Nanobody substitutions at an interface with the growth inhibitor PemK

The target was the bacterial growth inhibitor PemK, and the binder was a 116-residue nanobody.

Target sequence: MNRGELWTVSGGTDAQKPRPALIIQDDLFAASKSITLLPLTSQLTDAPLLRLTVEPGQLTGLERVSQIMVDKLTTVRRANVGQRMGRVDAKTMVAVEQSLAVFLGLGR

Starting nanobody: EVQLVESGGGLVQAGGSLGLSCSASGLDFSLASVGWYRQAPGKQREFVARIYLDGSTYYADTVKGRFTISRDNAKNTVYLQMNSLKPEDTAVYYCSSPDEDWERYWGQGTLVTVSS

Predicted structure:
């Protein structure tokens, strides 16, 4: 599991079924038993600071337009992380990092 | 309401060709990809082909070079052109697309039988 990858995750959020999630922790921590991630939703909302759109494709492994939920940063056990779906592109990662920094009050 | 209806299945001899259609009423092709899956008797359903929003396609290794997925957005229809058919292509073929809850819409399927 590497930063910027999309994986299926179970039991870590309000969702009862496996959901896509973006790995956000640095690769220095790739061997950790705890995985910090941002879950995705397909319930689209016009909230550009907290919801970042990701399109389906071979790169992402997504089959439906989805949004990264920047305000739902969570940590799950590695055992709850399922299958690798793909990854987001570099532009999306920059946007995620900027939005997360704003959400967490970093760099002020 | 999303309804997926497959058609075009039938009996064909090995080496032959067959075109399948999937009518995808109520599905928004601007939000969701559409794929073909197949299930042979006694086996698990397997992925065949997918077409994404930008028109790019992805195929299972077992059908690459023989099958072509396409769509017509104006007709809300997805196609699967199957060439160089083999007996191991015999299956019920389904079209499918994800819903907003990461479940899947499925059609009822269309039977393709490839005789040797």
């Amino acid at each position: 599991m590497n930063r910027g990858e999309l994986w299926t995750v179970s039991g870590g959020t309000d969702a009862q079924k496996p959901r896509p999630a973006l790995i956000i922790q640095d690769d220095l921590f790739a061997a950790s038993k705890s995985i910090t991630l941002l879950p995705l939703t397909s319930q689209l909302t016009d909230a550009p600071l907290l919801r970042l759109t990701v399109e389906p494709g071979q790169l992402t492994g997504l089959e439906r337009v989805s949004q990264i939920m920047v305000d739902k940063l969570t940590t799950v056990r590695r055992a709850n992380v399922g299958q690798r779906m793909g990854r987001v592109d570099a532009k999306t990662m920059v946007a995620v990092e900027q939005s997360l920094a704003v959400f967490l009050g970093l760099g002020r | 309401e999303v309804q997926l209806v497959e058609s075009g299945g039938g009996l064909v001899q090995a080496g032959g060709s067959l075109g399948l259609s999937c009518s995808a009423s109520g599905l928004d092709f601007s939000l969701a990809s559409v794929g073909w899956y197949r299930q042979a008797p006694g086996k698990q359903r397997e992925f065949v082909a997918r077409i994404y929003l930008d028109g790019s396609t992805y195929y299972a290794d077992t059908v690459k070079g023989r099958f072509t997925i396409s769509r017509d957005n104006a007709k809300n229809t997805v196609y699967l052109q199957m060439n160089s058919l083999k007996p191991e292509d015999t299956a019920v073929y389904y079209c499918s697309s994800p819903d907003e809850d990461w479940e899947r819409y499925w059609g009822q399927g269309t039977l393709v039988t490839v005789s040797s």

The site comprised PemK strand residues R19, P20, L40, T41 and S66, together with loop residues K17, S42 to L44, E55 to Q58 and L62 to V65. Numbering is sequential along each chain and follows no antibody scheme. All structures and binding changes were computed from predicted interfaces, and none was measured.

Step 1. Nanobody E103, in CDR3, packed against PemK K17 and formed a salt bridge with it. With E103->Q, the modelled interface deteriorated sharply, and no reliable pose emerged. The starting design may have depended on this charge, its only one paired with K17.

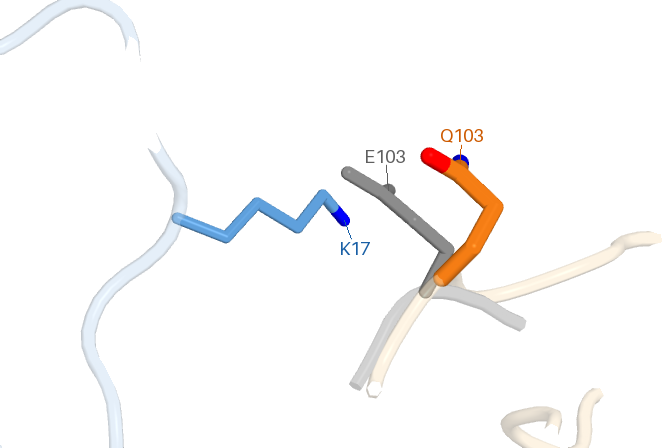
E103->Q near PemK K17, with the old side chain gray, the new one orange and target residues blue. Dashes in these pictures mark polar contacts in a single prediction; the text goes by what most predictions agree on, which may be fewer bonds.

Step 2. E100->R replaced a CDR3 glutamate that formed a salt bridge with PemK R64, hydrogen-bonded to S42 and Q43, and packed on Q43. The calculation strongly disfavored it. The complex could not be placed confidently, plausibly because the new positive charge faced R64.

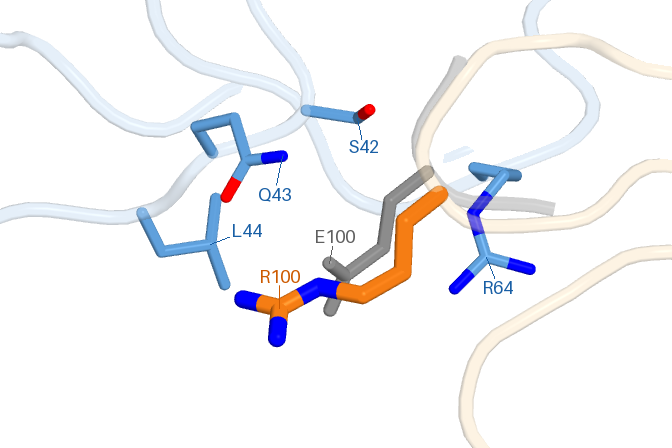
E100->R with PemK S42, Q43, L44 and R64.

Step 3. E100->N was combined with W102->F, whose CDR3 tryptophan lay against PemK R19, P20, T41 and S42. Computed binding fell steeply, leaving no dependable pose. A charge and some ring surface were removed together, so neither could be blamed alone.

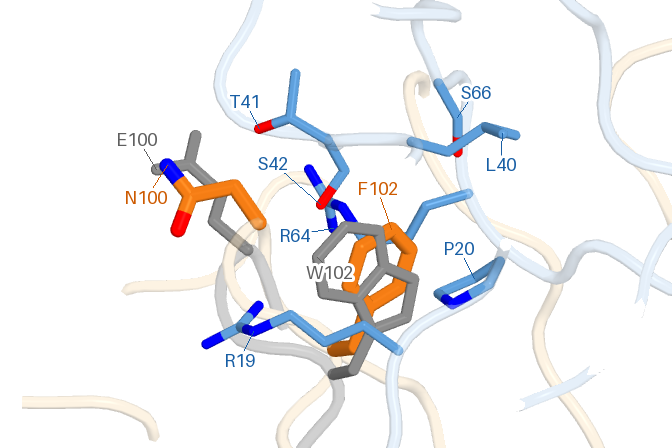
W102->F and E100->N with PemK R19, P20, L40 to S42, R64 and S66.

Step 4. L53->H, P98->L and E100->N were made together. L53, in CDR2, had packed on PemK P56, while P98, in CDR3, had packed on E63 and R64 and made a backbone hydrogen bond to R64. The modelled interface improved, and this became the running best. H53 kept P56, reached V65 and hydrogen-bonded to E55. L98 retained the E63 packing and backbone bond, and N100 stayed against S42 and Q43 without the R64 salt bridge. Nanobody D101 gained salt bridges with K17 and R19 and a backbone bond to K17. These additions probably outweighed the losses, although no substitution was isolated.

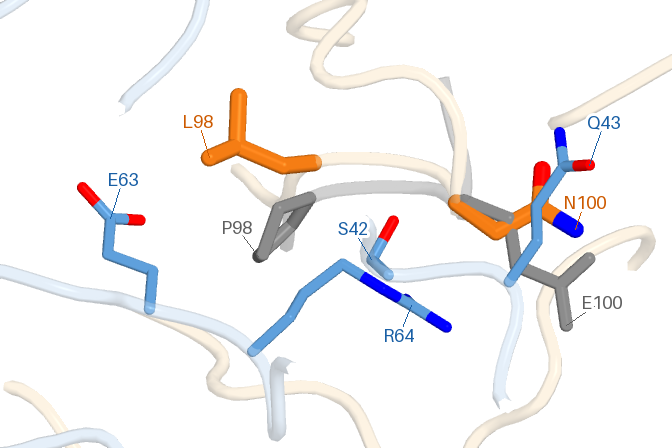
E100->N and P98->L with PemK S42, Q43, E63 and R64.

Step 5. E103->Q was applied to the new running best, where E103 still paired with PemK K17 but no longer packed on it. This time computed binding went up, and the substitution was carried forward. Q103 only grazed K17, and nanobody D101 lost its backbone bond there. With D101 now supplying a charge partner for K17, a second acid was perhaps dispensable, but the contacts did not explain the gain.

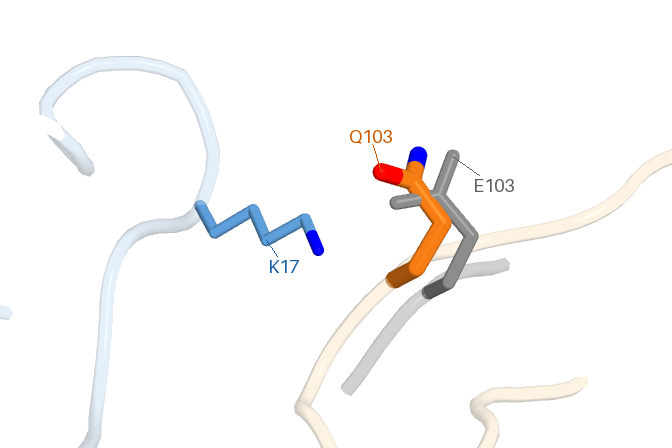
E103->Q beside PemK K17.

Step 6. L31->F and S33->L in CDR1 accompanied R104->M in CDR3. L31 had packed on PemK L44 and V65, S33 had packed on E63 and hydrogen-bonded to its backbone, and R104 had formed a salt bridge with E63. By the model, the variant was far less likely to bind, and its pose was uncertain. Putting hydrophobic groups in place of two polar partners of E63 was a plausible cause.

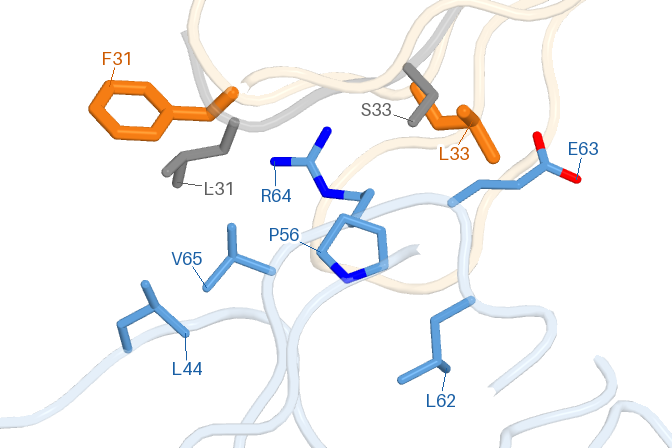
L31->F and S33->L, overlaid on the earlier design's pose, with PemK L44, P56 and L62 to V65.

Step 7. Y58->W enlarged a CDR2 ring that rested on PemK Q58. Computed binding was essentially unchanged, and Y58 stayed. The tryptophan kept the packing and added a hydrogen bond to Q58, which apparently offered no net benefit.

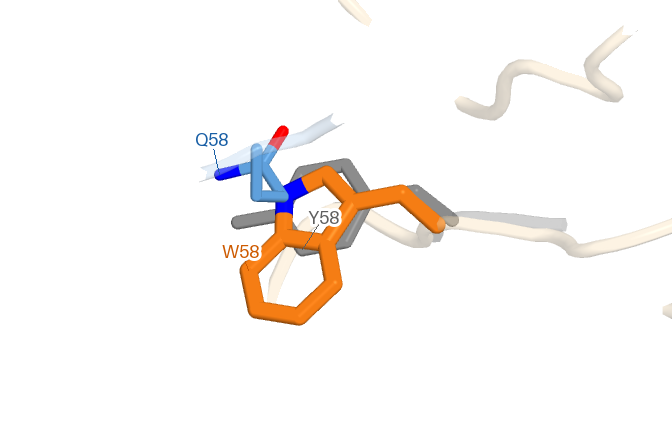
Y58->W beside PemK Q58.

Step 8. L31->F, at the contact with PemK L44 and V65, was paired with R50->L, at a CDR2 arginine that packed on E63 and formed a salt bridge with it. The calculation disfavored the pair. F31 preserved the packing and made a backbone bond to V65, whereas L50 scarcely reached E63, and nanobody Y52 lost its hydrogen bond to Q58. The missing salt bridge seemed the likelier cost.

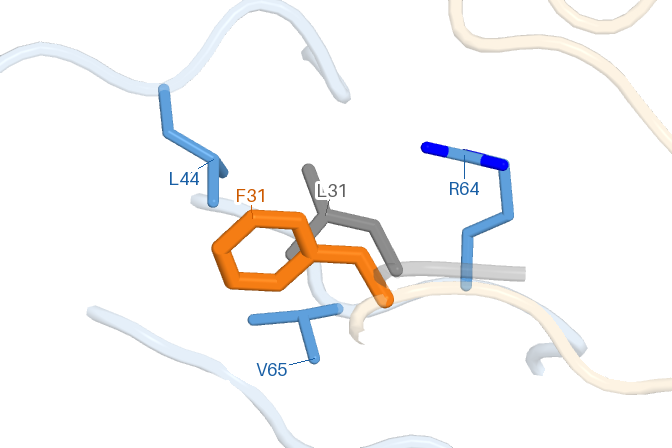
L31->F with PemK L44, R64 and V65.

Step 9. R50->L was next combined with L98->H, whose leucine packed on PemK E63 and R64 and bonded to R64 through its backbone. The modelled interface deteriorated greatly. H98 kept its R64 contacts and hydrogen-bonded to E63, but L50 had no consistent partner, and nanobody Y52 again lost its bond to Q58. Histidine apparently could not stand in for the arginine's charge and may have added a penalty of its own.

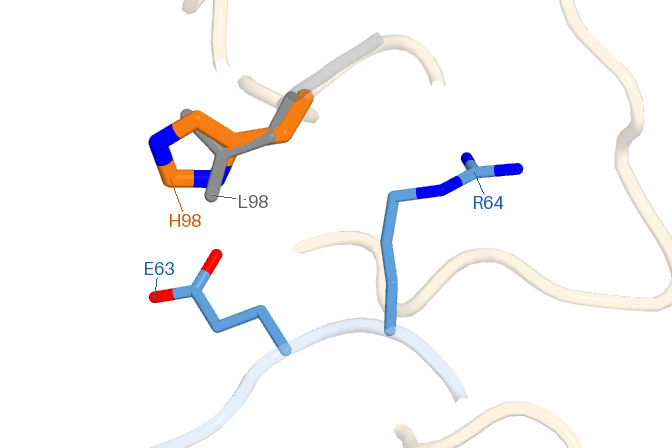
L98->H with PemK E63 and R64.

Step 10. D101->G removed the CDR3 aspartate that formed salt bridges with PemK K17 and R19. Computed binding went down. G101 made only marginal contact with K17 and S42, and nanobody N100 lost its packing on S42 and Q43. This basic patch probably needed an acid, and glycine may also have loosened the loop.

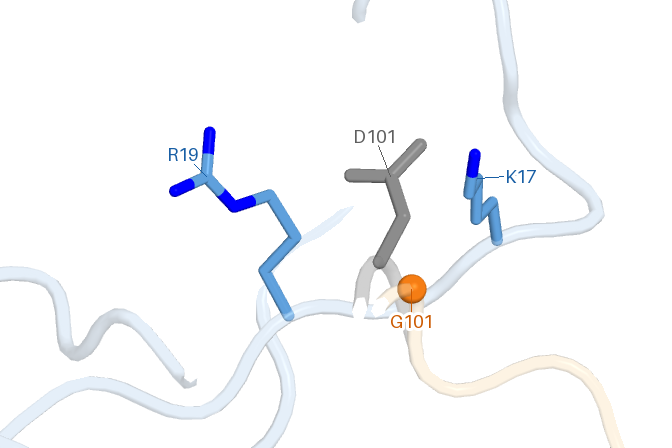
D101->G with PemK K17 and R19.

Step 11. A32->G changed a CDR1 residue that just brushed PemK E63 and R64, while N100->E changed one that packed on S42 and Q43. The model made this variant less likely to bind. G32 remained peripheral, and E100 contacted S42 and Q43 without recovering its salt bridge to R64. Nanobody L31 lost its packing on L44 and V65, and D101 its pairing with K17, suggesting that both loops had shifted.

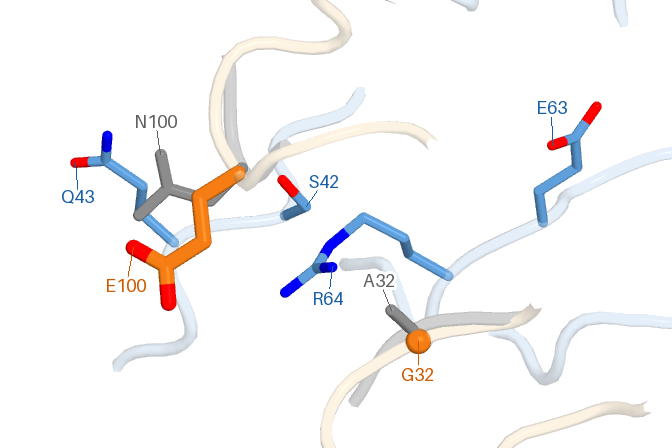
N100->E and A32->G with PemK S42, Q43, E63 and R64.

Step 12. D99, in CDR3, had only slight contact with PemK R64. D99->Y was heavily disfavored by the calculation. The tyrosine packed on R64 and nanobody W102 reached L40, but N100 lost its packing on S42 and Q43. The aspartate may have supported the loop's shape or offset nearby positive charge, although the contacts hardly accounted for so large a loss.

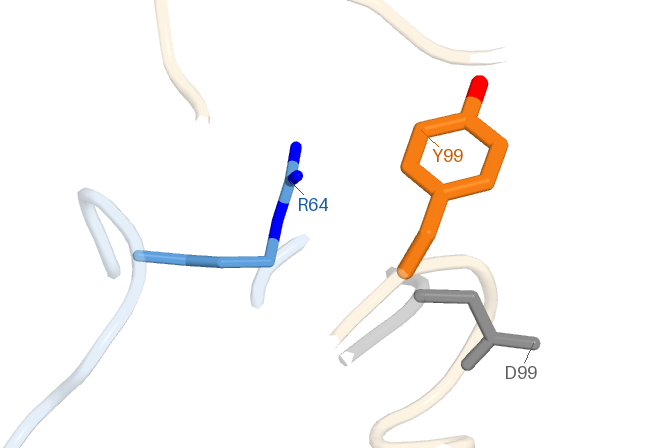
D99->Y beside PemK R64.

Step 13. S33->D and L98->S altered two residues that packed on PemK E63, with S33 also bonded to the E63 backbone and L98 in contact with R64. Computed binding dropped sharply, and no trustworthy pose was found. Repulsion between D33 and E63, lost leucine packing, or both could have been responsible.

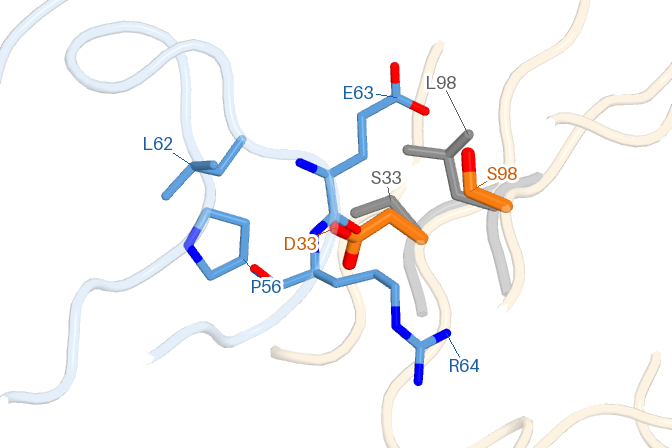
S33->D and L98->S, overlaid on the earlier design's pose, with PemK P56 and L62 to R64.

Step 14. Y58->A and W102->M removed two rings, one against PemK Q58 and the other against R19, P20, T41 and S42. The modelled interface deteriorated. A58 made no lasting contact, M102 retained only P20 and S42, and nanobody Y52 lost its bond to Q58. Reduced packing at either position could explain the decline.

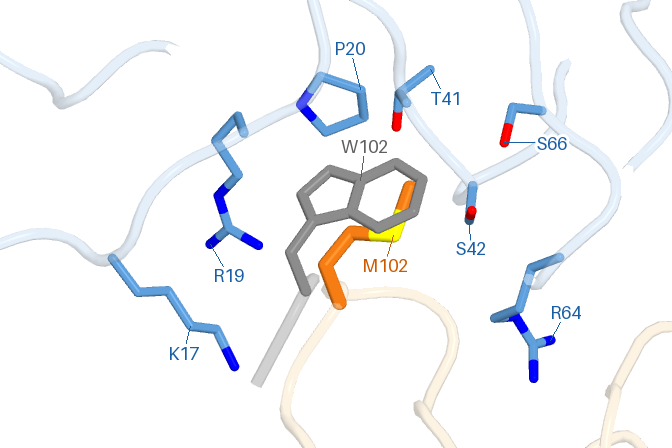
W102->M with PemK K17, R19, P20, T41, S42, R64 and S66.

Step 15. A32->S, at the edge of PemK E63 and R64, was combined with W102->Y, on the surface formed by R19, P20, T41 and S42. The calculation favored the pair, and both entered the running best. S32 hydrogen-bonded to R64, as did the backbone of nanobody D99. Y102 gave up packing on R19 but kept the rest, adding hydrogen bonds to S66 and the backbone of T41 and S42. A ring bearing a hydroxyl seemed well suited to this partly polar surface.

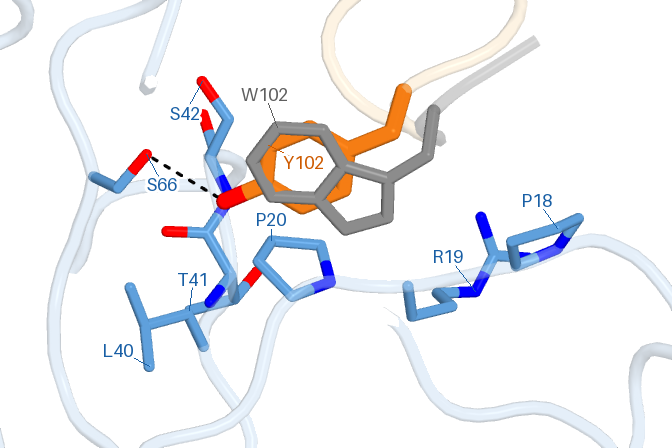
W102->Y with PemK P18 to P20, L40 to S42 and S66.

Step 16. Y58->F removed the hydroxyl from the ring lying on PemK Q58. The modelled interface was about the same, and tyrosine was retained. F58 packed on Q58 too, suggesting that the hydroxyl contributed little here.

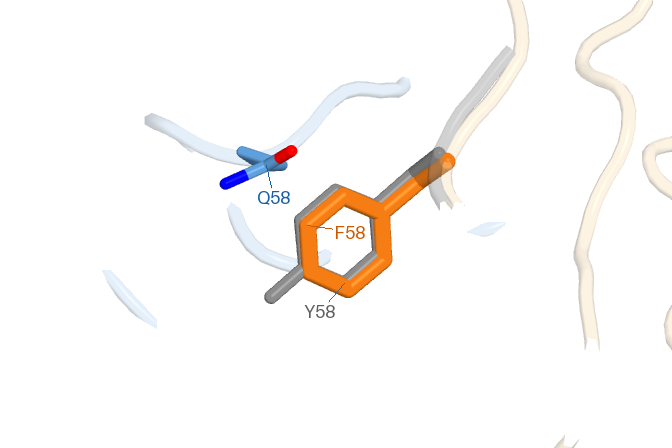
Y58->F beside PemK Q58.

Step 17. S32->A took away the serine that hydrogen-bonded to PemK R64. Computed binding held roughly level, and the running best kept S32. A32 again only skimmed E63 and R64. Since this variant still carried Y102, the gain in step 15 was most likely due to W102->Y.

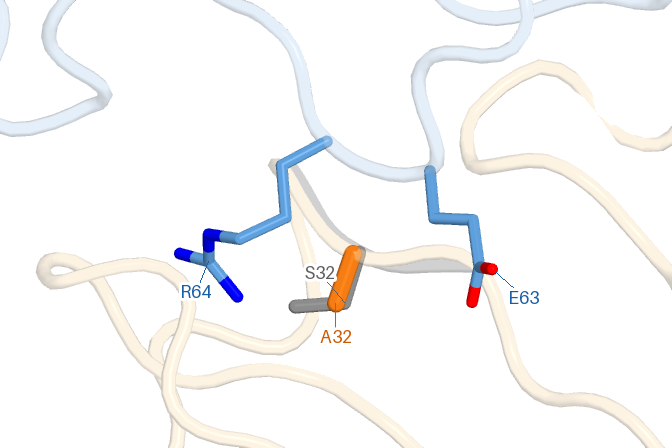
S32->A with PemK E63 and R64.

The best design overall came from step 15 and carried A32->S, L53->H, P98->L, E100->N, W102->Y and E103->Q. Its predicted interface was confident and greatly improved over the start.

Final nanobody: EVQLVESGGGLVQAGGSLGLSCSASGLDFSLSSVGWYRQAPGKQREFVARIYHDGSTYYADTVKGRFTISRDNAKNTVYLQMNSLKPEDTAVYYCSSLDNDYQRYWGQGTLVTVSS

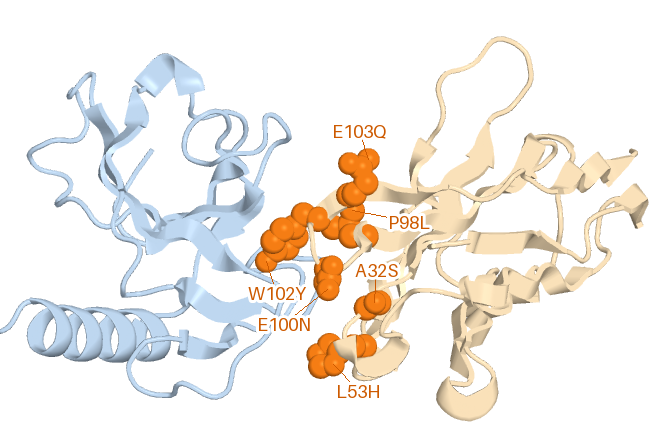
The whole final complex, with PemK pale blue, the nanobody pale orange and side chains that differ from the start as orange spheres.

The predictions favored surrounding PemK E63 with basic R50 and R104, a small neutral S33 and a hydrophobic L98, although these positions were changed only in combinations. On the target's basic patch, they favored an acid at nanobody position 101, facing R19, and a tyrosine at 102 that could both pack and hydrogen-bond. The preferred design also placed L31 on PemK L44 and V65, Y52 along P56 to Q58, H53 by E55, and neutral amides at 100 and 103, the latter helping only after step 4. Nanobody position 58 accepted all three aromatics tried, and 32 accepted alanine or serine. The predictions argued against arginine at 100, tyrosine in place of D99, glycine at 101, and combinations that stripped E63 of its partners or set an acid beside it.